The target is a MADS-box domain-containing protein from durum wheat, Triticum turgidum subsp. durum.

Target sequence: MARLMETERKRRLAFTTRRRGLLDKARQLAALCGVAVTVVCTDPEGGALTVMETEEGVPALMENERKRALAFRNRRRVLLDKAGQLAALCGAQVAVVCADPWGGAPTVMETEAGVLARAY

Starting binder: MDYLVDEARDALPEIISSLEEHVLDQGSVSRETLKLPALQRKIRKLERDFIRKVKRAVRKGKGKLSKQQIKLKIQKLIIRFVFKVLKEMHKAQ

Modelled complex:
Amino acid sequence: MARLMETERKRRLAFTTRRRGLLDKARQLAALCGVAVTVVCTDPEGGALTVMETEEGVPALMENERKRALAFRNRRRVLLDKAGQLAALCGAQVAVVCADPWGGAPTVMETEAGVLARAY
Amino acid sequence: MDYLVDEARDALPEIISSLEEHVLDQGSVSRETLKLPALQRKIRKLERDFIRKVKRAVRKGKGKLSKQQIKLKIQKLIIRFVFKVLKEMHKAQ
């Protein structure tokens, strides 16, 4: 009994820690590169939705356009990988929508169909 | 500042195409559903509502916010538009 409860505690801690890290990475991407990012994540134990939208109206911290473009692509890739890991390792459903700082179509990622459709 | 509305309007076909590819790749919405006239009408309404919101954001920000701050507000409107379009696509399926 104690070992089973300890395993559940470790799984819960892993989820909340990984979710916090994912949301922090999304905020860092938004702040450094001046883009809007939204993350949707279910709680694996009840299906409750967390929706995090990055703050609007904050200028990009990185002023050099070439460095900002490289950082955006790299950080977006890492963010999407982390979202996939959260879903695969913790049983959460995760979605990310990331705007294109150059006016193109946003990047849309869902670990399962319908996650974004339920968020609003 | 008026060009920001035009840029948003011009981006709509690429945004819609990207969302169609997304749901087709998932297998969550069929090509037949995407061709339904009723869904197309709802998407066109969402496009008009989106442009109205972009025009409002540009007007309210004129003289008060930087160009970059207004672009960020438009990006958030784009993300909310994506959510609404995906919702309609799934409802039609």
């Amino acid at each position: 009994m104690a070992r089973l409860m300890e395993t559940e505690r470790k799984r819960r801690l892993a989820f909340t820690t990984r979710r916090r890290g994912l949301l922090d990475k999304a905020r860092q991407l938004a702040a450094l590169c001046g883009v809007a990012v939204t993350v949707v994540c279910t709680d694996p134990e009840g299906g409750a939705l967390t929706v995090m939208e990055t703050e609007e109206g904050v200028p990009a911290l990185m002023e050099n356009e070439r460095k900002r473009a490289l950082a955006f692509r790299n950080r977006r890739r890492v963010l999407l990988d982390k979202a996939g890991q959260l879903a695969a390792l913790c049983g959460a459903q995760v979605a990310v929508v990331c705007a294109d700082p150059w006016g193109g179509a946003p990047t849309v990622m869902e670990t399962e169909a319908g996650v974004l459709a339920r968020a609003y | 500042m008026d060009y920001l509305v035009d840029e948003a309007r011009d981006a709509l076909p690429e945004i819609i195409s990207s969302l169609e590819e997304h749901v087709l790749d998932q297998g969550s919405v069929s090509r037949e559903t995407l061709k339904l006239p009723a869904l197309q009408r709802k998407i066109r309404k969402l496009e008009r509502d989106f442009i109205r919101k972009v025009k409002r954001a540009v007007r309210k920000g004129k003289g008060k916010l930087s160009k970059q701050q207004i672009k960020l507000k438009i990006q958030k409107l784009i993300i909310r538009f994506v959510f609404k379009v995906l919702k309609e696509m799934h409802k039609a399926q």

All structures and binding outcomes here are computational estimates, and none has been measured.

Round 1 makes H22M/Q75S in the binder, and per the model this probably impairs recognition of the target severely. In the binder's first helix, H22 hydrogen-bonds to target E110 and rests against V108, while methionine keeps only the V108 contact. In the fourth helix, Q75 reaches the backbone of target A36, but the shorter serine only grazes that area. Either lost hydrogen bond could be responsible, and the starting design stays.

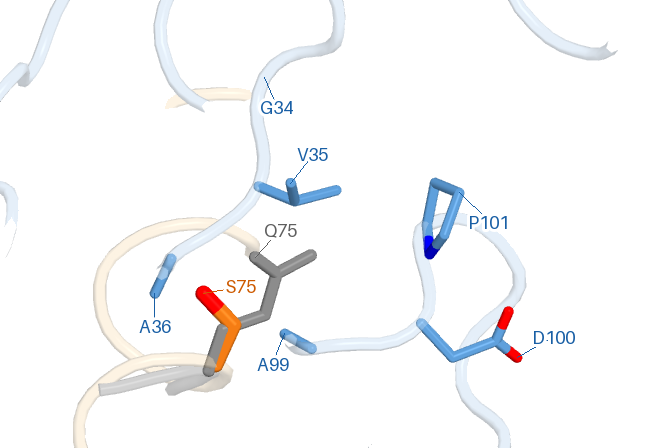
Q75S near target V35, A36 and A99, with the old side chain gray, the new one orange and target residues blue. Each close-up shows one of several predicted models, with close polar atoms joined by dashes; some don't hold up in repeat predictions, and the text doesn't count them.

In round 2, the predicted affinity of E21R/Q26M comes out about even with the start. Binder position 21 has no steady contact with either side chain. Q26 hydrogen-bonds to target E110, whereas methionine lies along E110, E112 and A113, so the added packing may offset the lost bond. Neither mutation is kept.

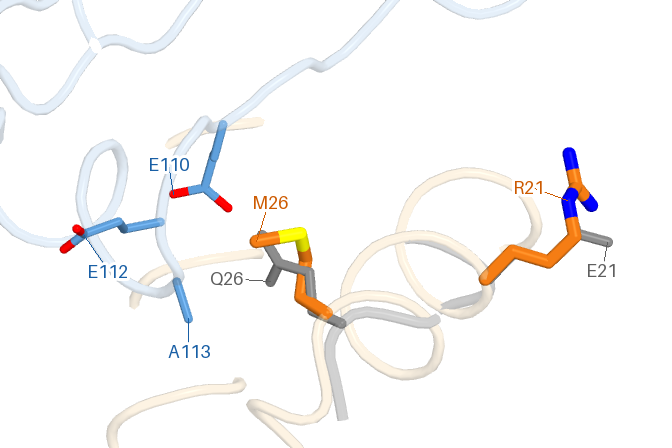
Q26M and E21R, shown with target E110, E112 and A113.

Round 3 brings D6P/R80K, which is classed as affinity-enhancing in the prediction. Binder position 6, early in the first helix, makes no steady target contact before or after. Lysine at 80 keeps the positive charge and the salt bridge that arginine makes with target E53. The contacts don't explain the gain, but both mutations carry forward in the best design so far.

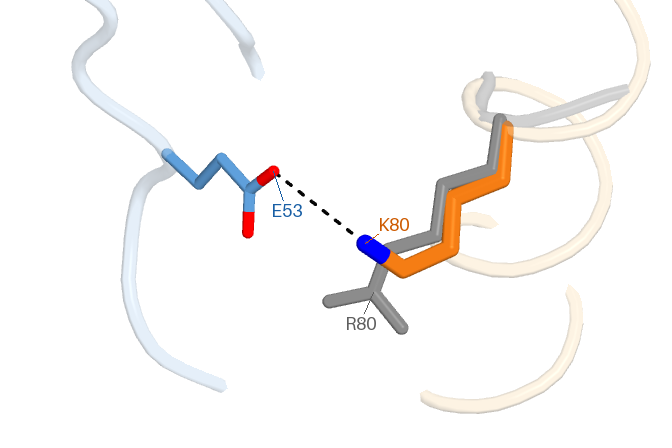
R80K beside target E53.

Round 4 tries Q26R/A57V, and the model suggests much poorer recognition. Arginine at binder position 26 gives up glutamine's contacts with target E110 and A113, instead bonding to the T111 backbone and leaning on E112. Despite the acidic neighbors, it forms no salt bridge. Position 57, in the binder's third helix, has no steady target contact, which makes Q26R the likelier culprit, though an effect of valine on the fold is possible.

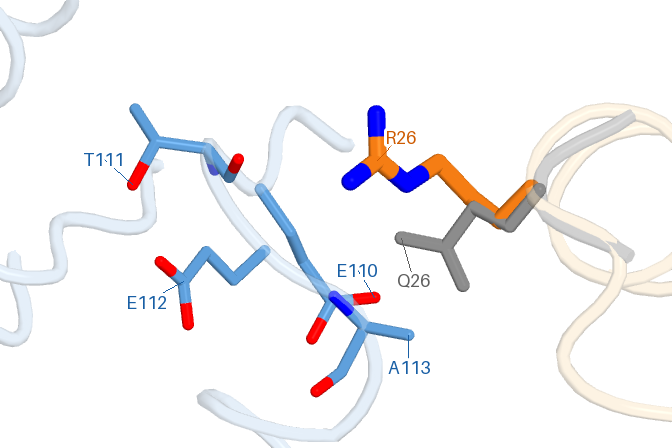
Q26R alongside target E110, T111, E112 and A113.

In round 5, K80N/H90N falls behind the best design so far in computed affinity. Short, neutral asparagine at binder position 80 loses the salt bridge to target E53, while asparagine at 90 still touches A117 as histidine does. Binder F83 also slips off target V40 and A119. The missing charge pair is a plausible cause, though it isn't tested alone.

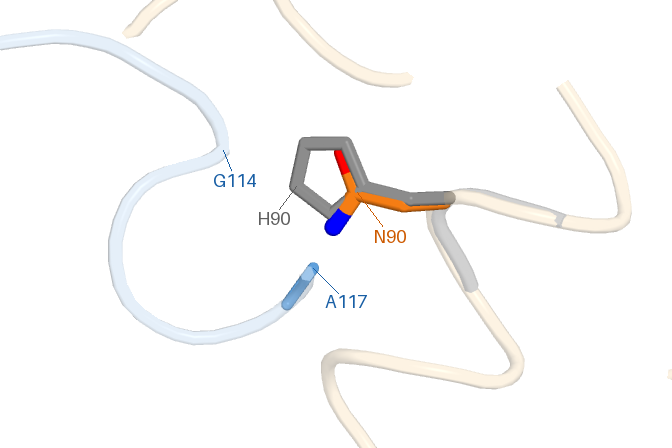
H90N near target G114 and A117.

Round 6, H22N/F83W, is predicted to be affinity-reducing. Asparagine at binder position 22 loses the hydrogen bond to target E110 and only brushes V108. F83, in the fourth helix, sits on a largely hydrophobic target patch of T38, V40, V97, L116, A119 and Y120. The bulkier tryptophan leaves T38 and V97, reaches V51 and bonds to the L116 backbone. Both replacements of H22 so far drop the E110 bond in a losing design, hinting that it matters.

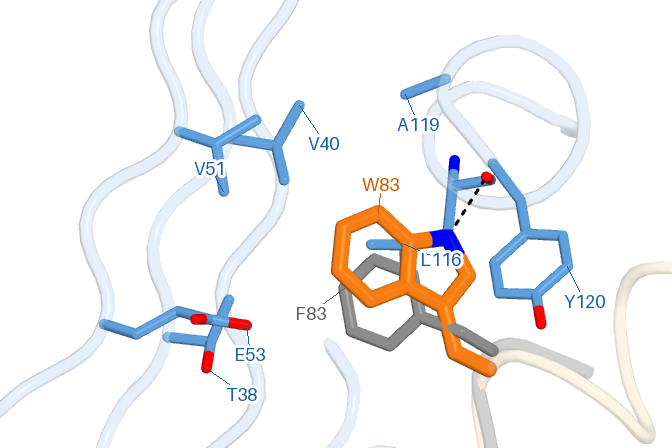
F83W among target T38, V40, V51, L116, A119 and Y120.

Round 7 makes Q68E/F83Y, which by the model's estimate leaves recognition intact. Binder Q68 rests on target P59, and glutamate lets that contact go. Tyrosine at 83 stays against target T38, L116 and Y120 and adds hydrogen bonds to T38 and Y120, but loses V40, V97 and A119. The patch seems to tolerate a hydroxyl on the ring, though the pair isn't adopted.

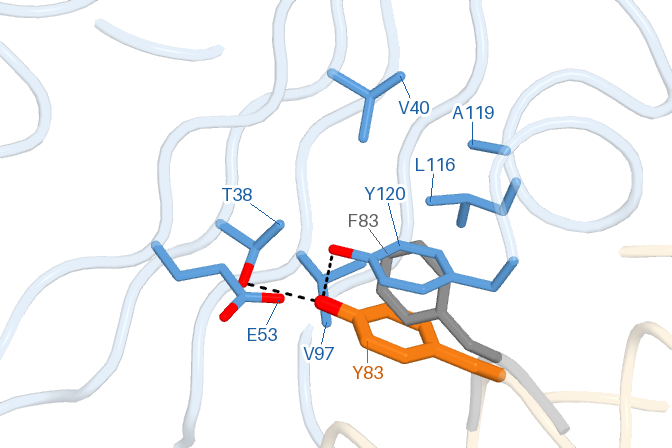
F83Y with target T38, V40, V97, L116 and Y120.

In round 8, the modelled affinity of Q26N/F83K comes out far behind. Asparagine, one carbon shorter than binder Q26, still touches target A113 but no longer bonds to E110. Lysine at 83 gains a salt bridge to E53 and a hydrogen bond to Y120, yet abandons much of the greasy patch, including L116. A charge may be a poor substitute for that hydrophobic cover, although Q26N could share the blame.

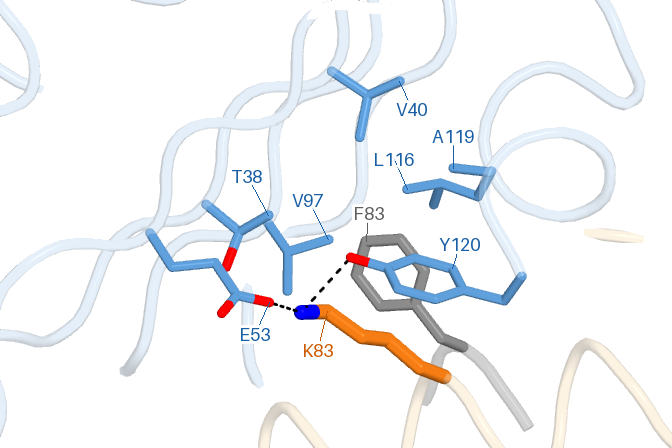
F83K near target T38, E53, L116 and Y120.

Round 9, I79H/F83L, is classed as neutral for predicted affinity. Binder I79 lies on the target's strand surface, touching A36, V37 and V97. Histidine keeps these contacts and adds hydrogen bonds to T38 and the backbones of A36 and A99. Leucine at 83 holds just L116 and Y120. The new bonds bring no net gain, perhaps because burying polar groups has its own cost.

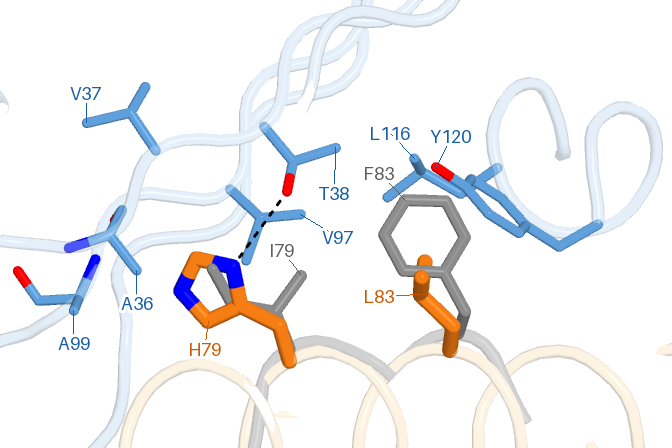
I79H and F83L with target A36, V37, T38, V97, L116 and Y120.

Round 10 tries F83L/L86V, and recognition probably stays about the same, according to the model. Leucine at binder position 83 again settles on target L116 and Y120, while the shorter valine at 86 nearly loses touch with L116. Binder V82 picks up target P106. Two level results with F83L suggest that the aromatic ring is dispensable, but neither design is kept.

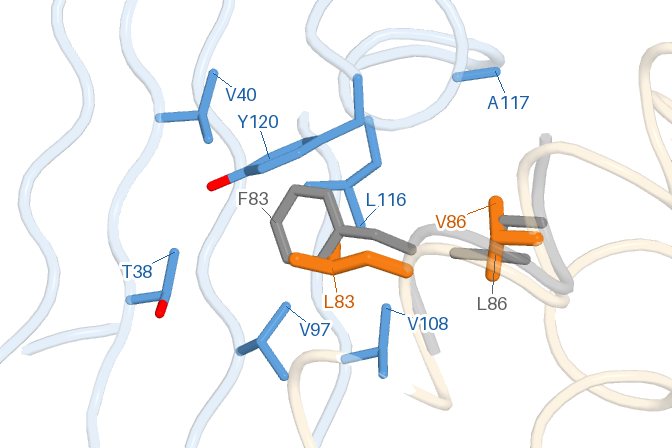
F83L and L86V near target V108, L116 and Y120.

In round 11, Q68F/I79W trails the best design so far by a wide margin in predicted affinity. The model cannot place this binder with confidence, so its contacts can't be interpreted. The mutations replace Q68, beside target P59, and I79, against A36, V37 and V97. Since histidine fits at 79, tryptophan may simply be too large, but the phenylalanine at 68 can't be ruled out.

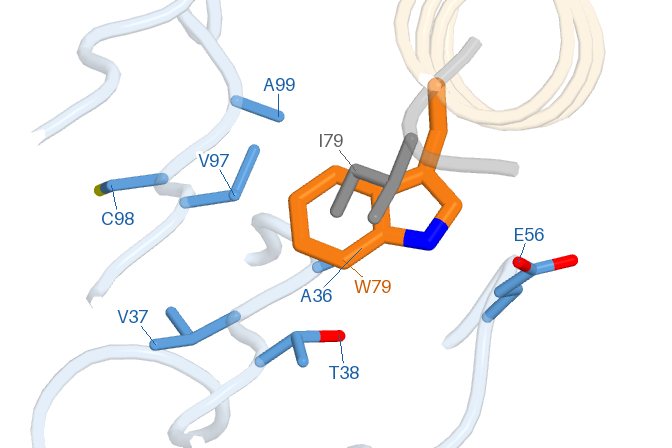
I79W with target A36, V37, T38 and V97.

Round 12, Q26R/F83W, is computed to be strongly affinity-reducing. Arginine at binder position 26 again trades target E110 for T111 and E112. Tryptophan at 83 covers T38, V40, L116 and Y120, while binder I79 loses target V37. Each mutation has now appeared in two losing designs, always with a partner, so their separate costs remain unknown.

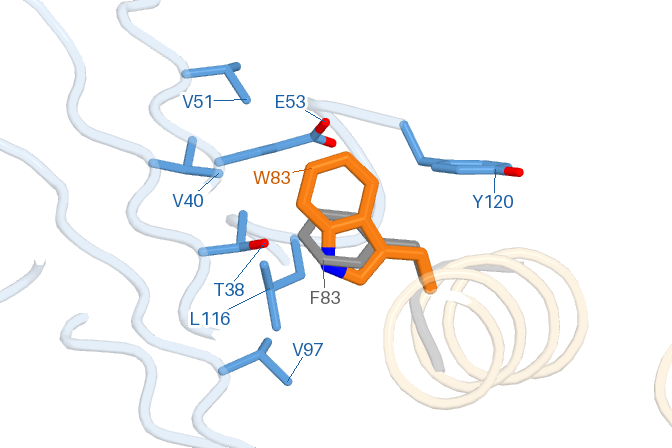
F83W against target T38, V40, L116 and Y120.

Round 13 makes S18A/I78P, which the model expects to impair recognition badly. Binder S18 only skims target A105 and P106, so alanine has little to lose. Proline at 78 still touches P106 as isoleucine does, but it lacks the backbone NH that a helix needs. Contacts shift along the fourth helix, and binder K73 loses its salt bridge to target E56, consistent with a distorted binding helix.

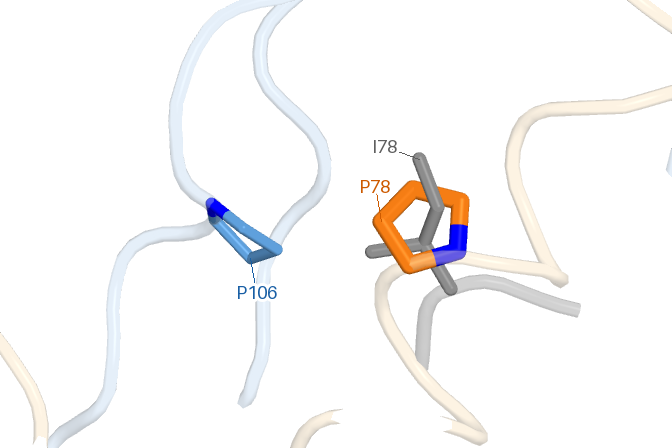
I78P next to target P106.

In round 14, E14M/K87Q comes out level in predicted affinity. Methionine at binder position 14 keeps glutamate's contact with target A105 and adds G104. Glutamine at 87 moves the packing and backbone hydrogen bond from target Y120 to A117. These positions at the edges of the interface seem accommodating, and the best design so far is unchanged.

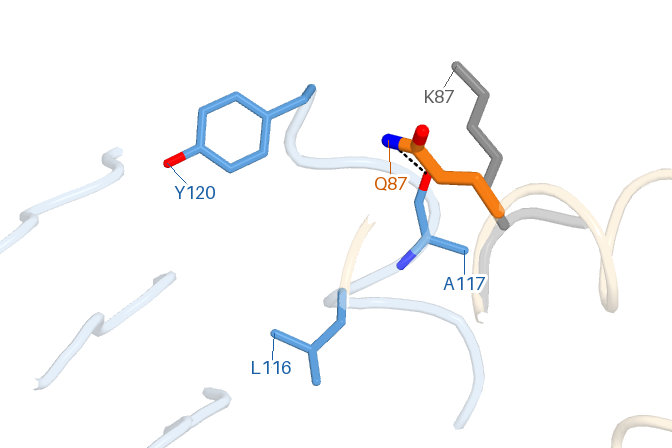
K87Q near target L116, A117 and Y120.

Round 15, Q26Y/L72T, is predicted to reduce affinity sharply. Tyrosine at binder position 26 stays on target E110 and A113, but bonds to the E110 backbone in place of its side chain. Binder L72 nestles against target G34, V35 and G57, whereas the smaller, more polar threonine touches E56 and G57. Uncovering V35 may be costly, as may the bulky ring at 26.

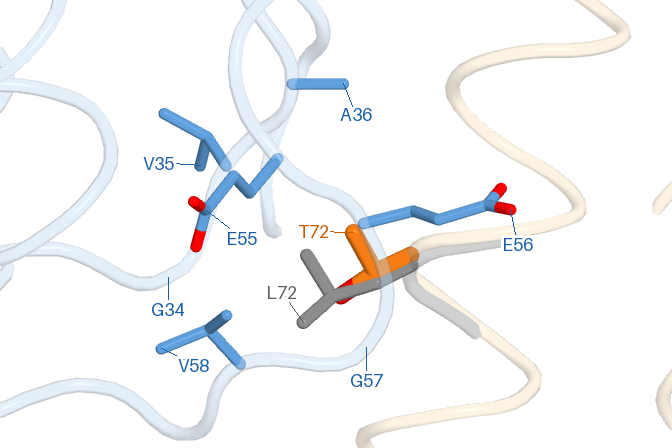
L72T among target G34, V35, E56 and G57.

Round 16 tries E21Q/F83I, and per the model it probably enhances recognition. Binder position 21 still has no steady target contact. Isoleucine at 83 packs against target L116 and Y120, and binder V82 gains P106. Leucine makes the same contacts without a gain, so the difference may lie in isoleucine's branched shape or in removing the charge at 21. Both mutations are kept.

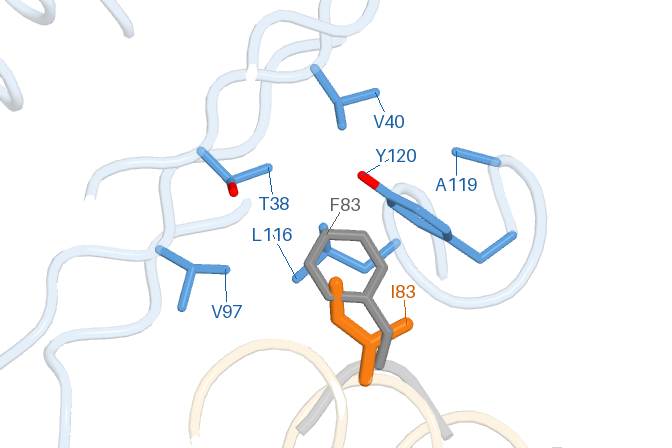
F83I with target T38, V97, L116 and Y120.

The best design overall is D6P/E21Q/R80K/F83I, with a confidently modelled interface and far better predicted binding than the start.

Final binder: MDYLVPEARDALPEIISSLEQHVLDQGSVSRETLKLPALQRKIRKLERDFIRKVKRAVRKGKGKLSKQQIKLKIQKLIIKFVIKVLKEMHKAQ

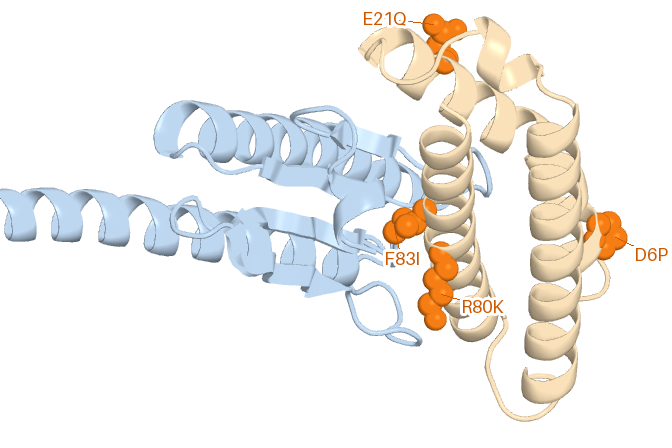
The final complex, with the target pale blue, the binder pale orange and side chains that differ from the start as orange spheres.

For this target, the predictions favor an unbroken fourth helix with medium-sized hydrophobic side chains: L72 on target G34 and V35, I78 and V82 on P106, I79 on A36 and V97, and I83 on L116 and Y120. Histidine appears tolerated at 79, as do leucine, phenylalanine and tyrosine at 83.

Around that core, they favor polar side chains long enough to reach their partners: binder K73 to target E56, Q75 to the A36 backbone, K76 to the T54 backbone, and H22 and Q26 to E110, although methionine can stand in at 26. A positive charge at 80 also looks preferable, even though its bridge to E53 is not a steady contact in the final model.

With the caveat that every mutation was tested in a pair, the predictions argue against proline at 78, tryptophan at 79 or 83, lysine at 83, smaller polar residues at 72 or 75, methionine or asparagine at 22, and arginine, asparagine or tyrosine at 26.